Editing a minibinder against phosphoribosyl-AMP cyclohydrolase

The target was phosphoribosyl-AMP cyclohydrolase from Actinomycetes.

Target sequence: MTIRPSALDPAIARRLRRNDAGLFPAVAQQYDTGEVLMLGWMDDEALHRTLTTGRATYWSRSRAEYWVKGETSGHRQWVRSVALDCDGDTVLVRVDQVGPACHTGTRTCFDGNLLPTVTVEAADTARPRDLSGAASVSGAASVSGAAGDPAGVDRAGVSKAGADR

Starting binder sequence: QPPNSSEQALYYKMVQKLNEEFAAKERANPGNPNMDKDYEKALKQLYKEWEAEVKRRRKALGQ

Predicted structure:
């Protein structure tokens, strides 16, 4: 496991679970709307800087350097709270972000990239269709068959939103 | 002397208030070229105020 120097409080550091590169994902969420803005990567020092400077700070895997969200783009992530998930392998950073979070210019890095899936629609927007054919797929409410994700188990965290630098 | 949990909590509250102010400044003037410089200066001043308050609390407690 790769380990970089850090001033992170040891009481926090011992709660973290890191991958072989010494990293863990960090989800950035807008504190008032709840929208998920992006996913970035942190190591212990990135988390330390996030906690102590109040500016969301990430590790760039491609550039092998720390970056403060918004230093280049001007769209800063002002930290409101930081939490670990139950296993300590993911960080939630609740932020106040002005403007777009994604290097593509969208508000979130998930905008405009919807995958087809089954959904439950409001009755006034969904029209019943002839169900004689559709009823033959009684288990189709399960998303497993509709998703068609045959390779699924080893998808590395691949969101490029954290690579805004 | 490293800060205790109460002293750390004070620091985080002070930074949270500063961040609310700077988020509002960014909304009012998106693209202000001095935002990062101004924030770094304000954060340094905040740290000095926090250290002074920690010293006052420790003196009041005989520490």

All structures here were predicted by computer, and each outcome was calculated from the modelled interface rather than measured.

Step 1. The binder edits Glu20Gln, Asn32His and Asp36Thr brought a large predicted loss against the starting sequence. On the binder's first helix, Glu20 had formed a salt bridge with target Arg80, and the neutral glutamine made no lasting contact. On the second helix, Asp36 had paired with target Arg55 and Arg76, whereas threonine offered only a hydrogen bond to Arg76. Loop position 32 had little contact to lose. Removing acids from an arginine-rich surface was the likely cost, though the edits were not separated.

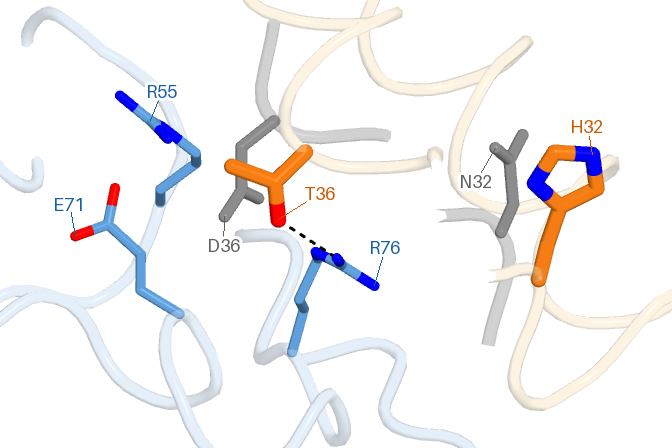
Asp36Thr and Asn32His near target Arg55, Glu71 and Arg76, with old side chains in gray, new ones in orange and target residues in blue. Each close-up shows one of several predicted models, with close polar atoms joined by dashes; only those that persist from model to model count as bonds in the text.

Step 2. With Gln8Leu and Glu26Phe, predicted affinity decreased sharply. Binder position 8 only grazed target Asp9 in either form. Further along the first helix, Glu26 had made a salt bridge with target Arg76 and hydrogen bonds to that residue's backbone and to target Trp78. Phenylalanine, which has no polar group, kept only the packing against target Val98, making it the more probable source of the loss.

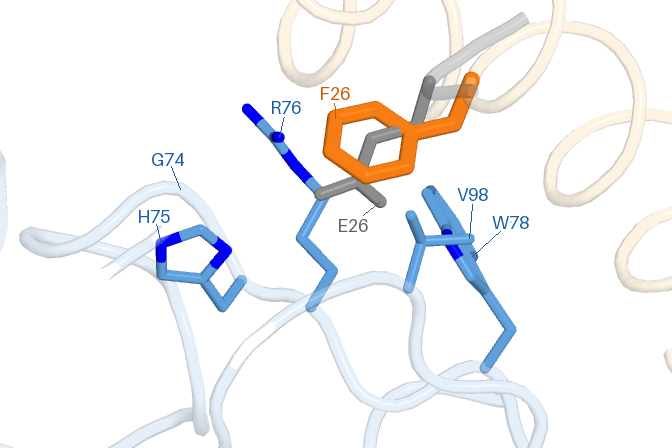
Glu26Phe among target Gly74, His75, Arg76, Trp78 and Val98.

Step 3. Gln8Tyr and Gln16Ala, both on the first helix, scored above the parent sequence and were carried forward. Their own contacts did little to explain why: Tyr8 brushed target Asp9 as glutamine had, and Ala16 gave up a marginal contact with target Arg80. Nearby, binder Tyr12 settled against target Leu51. That may have helped, although the same contact had also appeared in step 2.

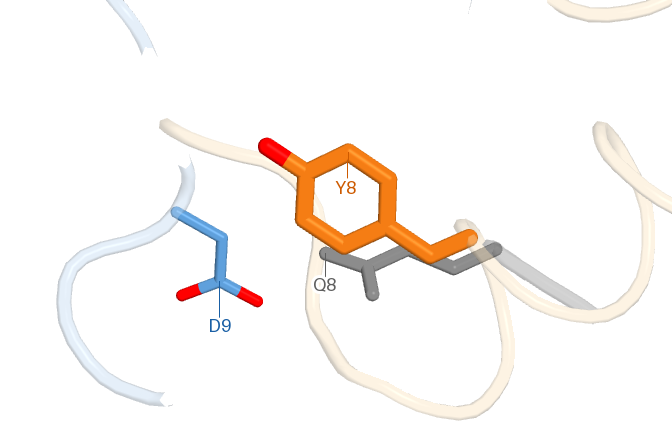
Gln8Tyr beside target Asp9.

Step 4. The combination of Tyr11Phe, Tyr12Arg and Tyr39Phe was disfavored by the calculation. Binder Tyr11 and Tyr39 had hydrogen-bonded to the backbone of target Thr52 and Thr53, respectively. The phenylalanines preserved the ring packing but, lacking hydroxyls, lost those bonds. Arg12 lost the contact with target Leu51, and the binder shifted on the target. Any of these changes could have contributed.

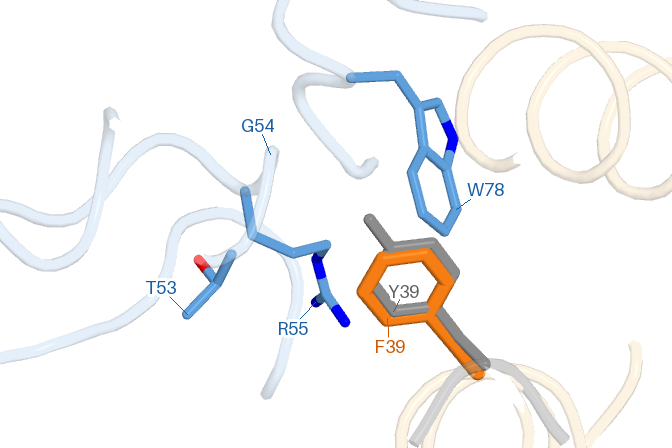
Tyr39Phe with target Thr53, Gly54, Arg55 and Trp78.

Step 5. Glu26Asp alone left predicted affinity about the same, and the parent sequence was retained. The shorter acid still made the salt bridge to target Arg76 and the hydrogen bond to target Trp78, though it no longer bonded to the Arg76 backbone. This suggested that the carboxylate mattered more than the length of the side chain carrying it.

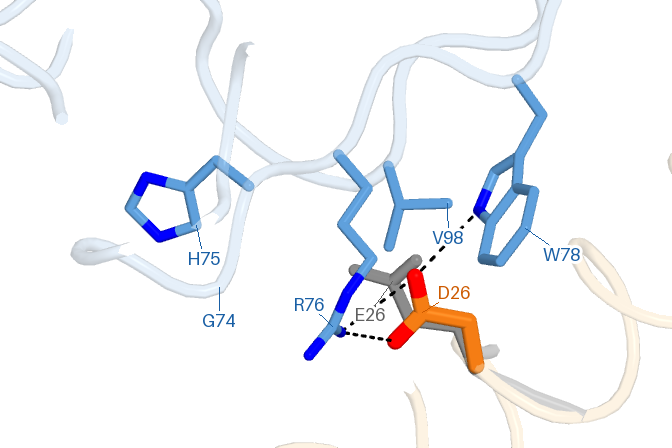
Glu26Asp among target Gly74, His75, Arg76, Trp78 and Val98.

Step 6. Met35Glu, on the second helix, produced a predicted loss. Both side chains lay against target Arg76 and Trp78, so the contacts gave no direct explanation. Glutamate formed no salt bridge with the arginine, and one plausible reading is that a charge was a poor substitute for nonpolar methionine beside the tryptophan ring.

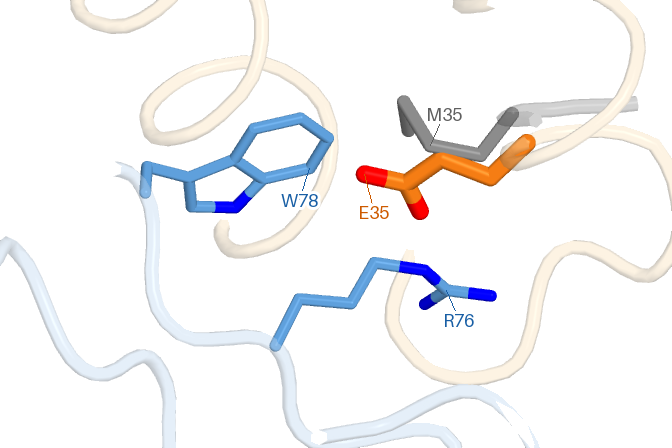
Met35Glu beside target Arg76 and Trp78.

Step 7. Ala23Arg with Glu26Thr scored far below the parent sequence. The binder could not be placed reliably, so its new contacts were unknown. Binder Ala23 had fitted against target Trp78 and Asp96, where arginine may have been too bulky, and threonine lacked the charge that had paired Glu26 with target Arg76.

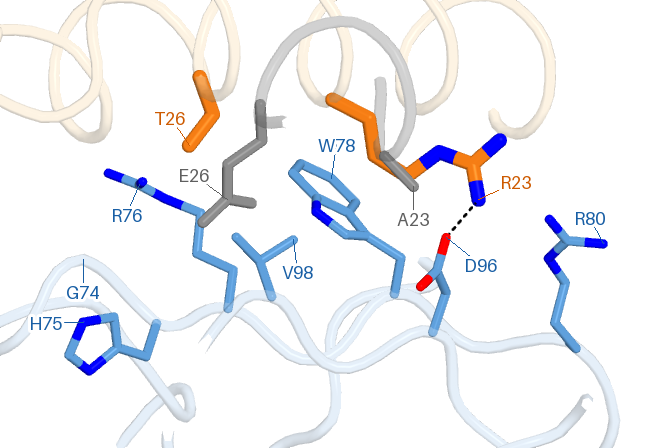
Glu26Thr and Ala23Arg with target Arg76, Trp78, Arg80, Asp96 and Val98.

Step 8. Val15Glu and Phe22Glu together caused a steep decrease in predicted affinity, and no dependable binding arrangement emerged. On the first helix, Phe22 had rested against target Trp78, while Val15 lay at the edge of target Thr53 and Gly54. Both edits put charge in place of nonpolar surface, which is generally costly where binding excludes water.

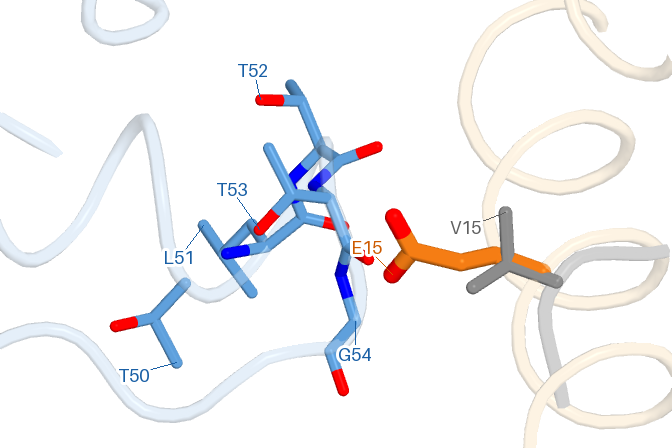
Val15Glu, overlaid on the earlier design's pose, near target Thr50, Leu51, Thr52, Thr53 and Gly54.

Step 9. Tyr12Phe gave a predicted gain and became part of the parent sequence. Either ring packed against target Leu51, so no new contact accounted for the difference. Dropping the hydroxyl may simply have made a better match for the leucine in this setting.

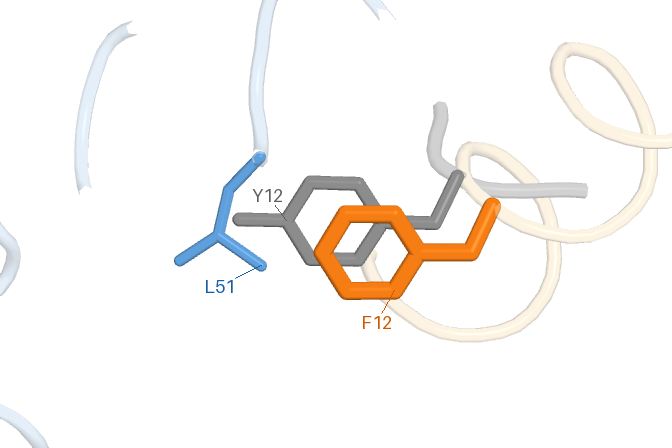
Tyr12Phe beside target Leu51.

Step 10. Tyr11Ile, Arg27Gln and Asp36Tyr were strongly disfavored as a set, leaving the binder's placement uncertain. In the parent sequence, Tyr11 had hydrogen-bonded to target Thr52, Arg27 had paired with target Asp96, and Asp36 had bridged target Arg55 and Arg76. The uncharged replacements could not form those salt bridges, a likely part of the loss, but no single edit could be blamed.

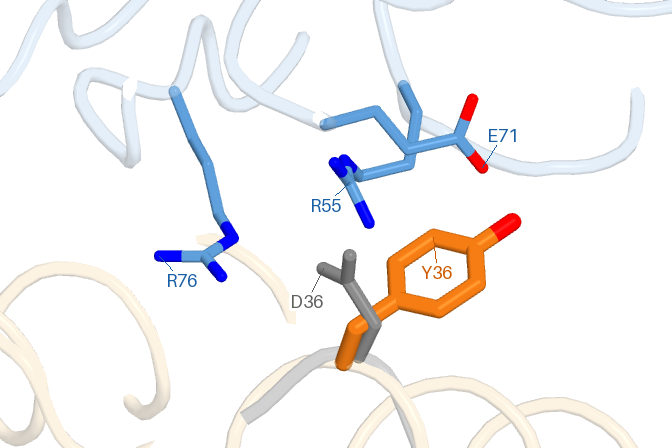
Asp36Tyr, overlaid on the earlier design's pose, near target Arg55, Glu71 and Arg76.

Step 11. Asn19Leu with Glu26Asp scored below the parent sequence. Midway along the first helix, Asn19 had hydrogen-bonded to the backbone of target Gly54 and Val79 and leaned on target Trp78. Leucine only packed against Gly54. Asp26 kept the salt bridge to target Arg76 and had made little difference in step 5, so leucine was the likelier cause.

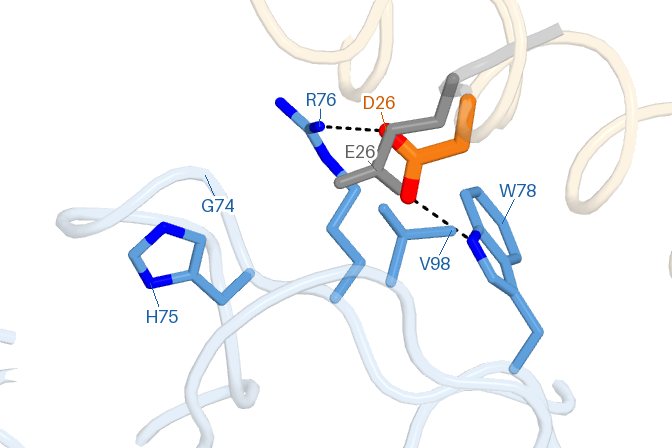
Glu26Asp with target Gly74, His75, Arg76, Trp78 and Val98.

Step 12. With Phe12Tyr, Asn19Ala and Glu26Asp, predicted affinity increased, and all three edits were carried forward. The restored Tyr12 touched target Ile12 as well as Leu51, Ala19 sat against target Gly54, and Asp26 engaged target Arg76, Trp78 and Val98. Binder Tyr8 also gained packing against target Pro5 and Leu8 and a hydrogen bond to the Ala7 backbone, while binder Tyr11 lost its bond to target Thr52. Alanine gave up the same hydrogen bonds as leucine had, hinting that size was the problem in step 11. A small residue may have let the helix settle differently, but the gain belonged to the combination.

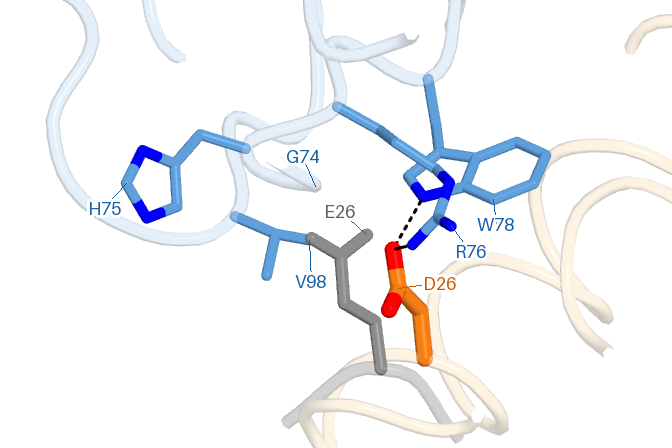
Glu26Asp shown with target Gly74, His75, Arg76, Trp78 and Val98.

Step 13. Tyr8Leu, Tyr11Leu and Met35Leu scored about level with the new parent sequence. Leu8 and Leu11 kept contact with target Asp9 and Thr52, respectively, but released much of the target's N-terminal loop. Leu35 touched target Arg76 without reaching Trp78. New contacts may have compensated, including binder Ala19 against target Trp78 and a hydrogen bond from binder Tyr47 to the backbone of target Thr52. The edits were not kept.

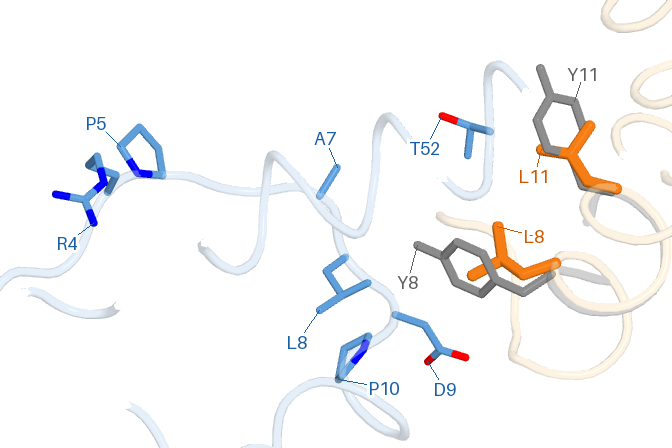
Tyr8Leu and Tyr11Leu with target Arg4, Pro5, Ala7, Leu8, Asp9, Pro10 and Thr52.

Step 14. Pairing Tyr8Pro with Asp26Asn led to a predicted loss. Pro8 retained only a glancing contact with target Asp9. Asn26 still hydrogen-bonded to target Trp78 but had no salt bridge to Arg76. Since step 13 had tolerated the removal of Tyr8, the missing charge was a reasonable suspect, although proline may also have disturbed the helix.

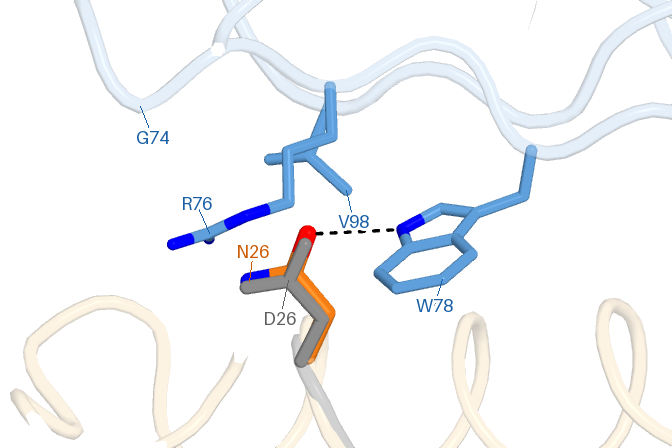
Asp26Asn among target Gly74, Arg76, Trp78 and Val98.

Step 15. Val15Tyr and Asp26Met lowered predicted affinity greatly and yielded no trustworthy model of the complex. In the parent sequence, Val15 nestled against target Thr52 and Thr53, where a tyrosine ring may not have fitted. Methionine at binder position 26 also removed the acid that had held target Arg76 and Trp78.

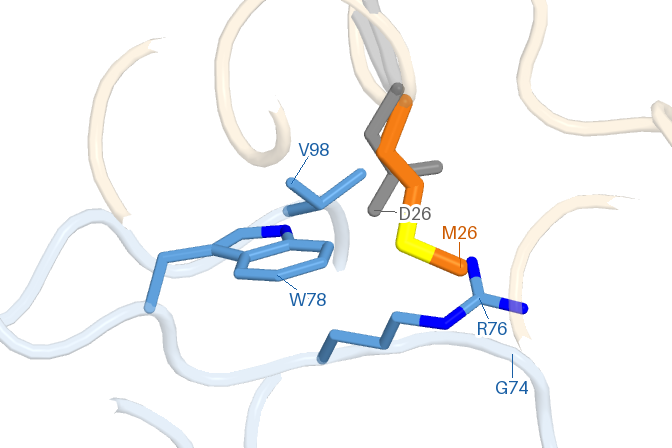
Asp26Met, overlaid on the earlier design's pose, near target Gly74, Arg76, Trp78 and Val98.

Step 16. Tyr8Leu, Gly31Lys and Glu40Asp made no appreciable difference to the prediction and were set aside. Binder positions 31, in the loop, and 40, on the second helix, had little or no target contact before or after. Leu8 again packed only against target Asp9, further suggesting that the wider reach of Tyr8 was dispensable.

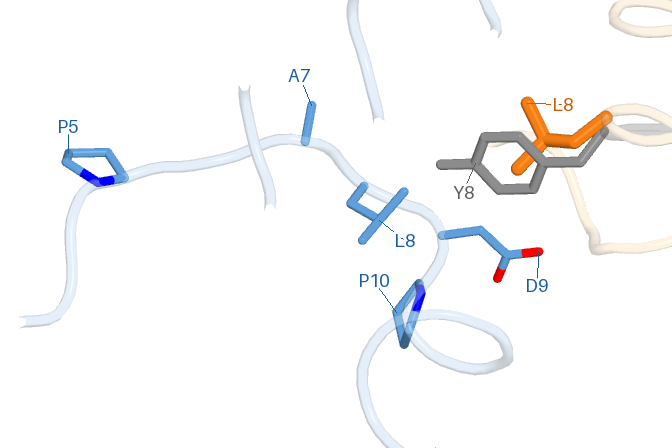
Tyr8Leu with target Pro5, Ala7, Leu8, Asp9 and Pro10.

Step 17. Tyr11Lys was neither favored nor disfavored to any clear degree, so the parent sequence stood. Lysine kept the packing against target Thr52 but lost the tyrosine's contacts with target Ile3, Arg4 and Pro5, and binder Tyr8 also loosened its hold on that loop. Binder Tyr12 and Tyr47 gained contacts with target Thr52, possibly offsetting these losses.

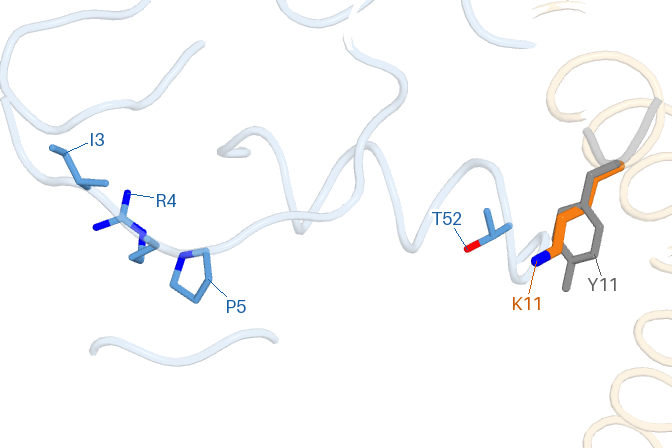
Tyr11Lys with target Ile3, Arg4, Pro5 and Thr52.

The best design overall came from step 12. It carried Gln8Tyr, Gln16Ala, Asn19Ala and Glu26Asp, scored far above the starting sequence and had a confidently predicted interface.

Final binder sequence: QPPNSSEYALYYKMVAKLAEEFAAKDRANPGNPNMDKDYEKALKQLYKEWEAEVKRRRKALGQ

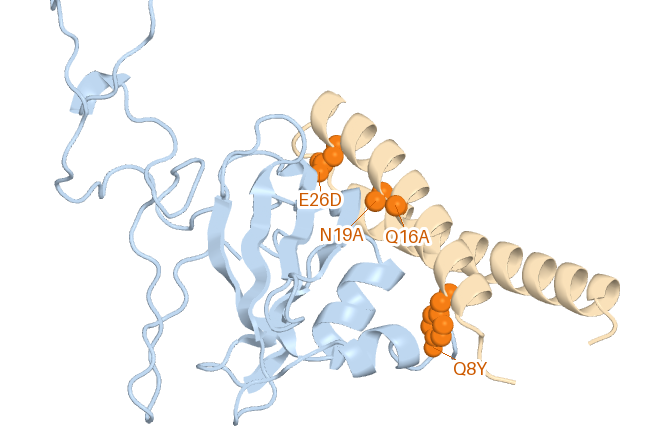
The whole final complex, with the target in pale blue, the binder in pale orange and the side chains that differ from the start as orange spheres.

Taken together, the predictions favored a binder that surrounded target Trp78 with nonpolar surface and matched the charges around it. Binder Phe22, Ala23, Met35 and Tyr39 supplied that packing, with Tyr39 also bonding to the backbone of target Thr53. Binder Glu20 paired with target Arg80, binder Asp36 with target Arg55 and Arg76, and binder Arg27 with target Asp96. At binder position 26, either aspartate or glutamate linked target Arg76 and Trp78. Every variant without an acid there scored lower, though each also carried another edit.

Along the rest of the first helix, the calculations favored designs with compact residues at 15 and 19, facing target Thr52 to Gly54, and an aromatic ring at 12 against target Leu51. Binder positions 8 and 11 were more forgiving: tyrosines reached the target's N-terminal loop, but variants with leucine at 8, or leucine or lysine at 11, could score about as well.

The predictions argued against an acid at binder position 35, despite the target arginine beside it. With less certainty, because the edits came in groups, they also argued against removing the salt bridges, adding charge at 15 or 22, and putting larger side chains at 15, 19 or 23.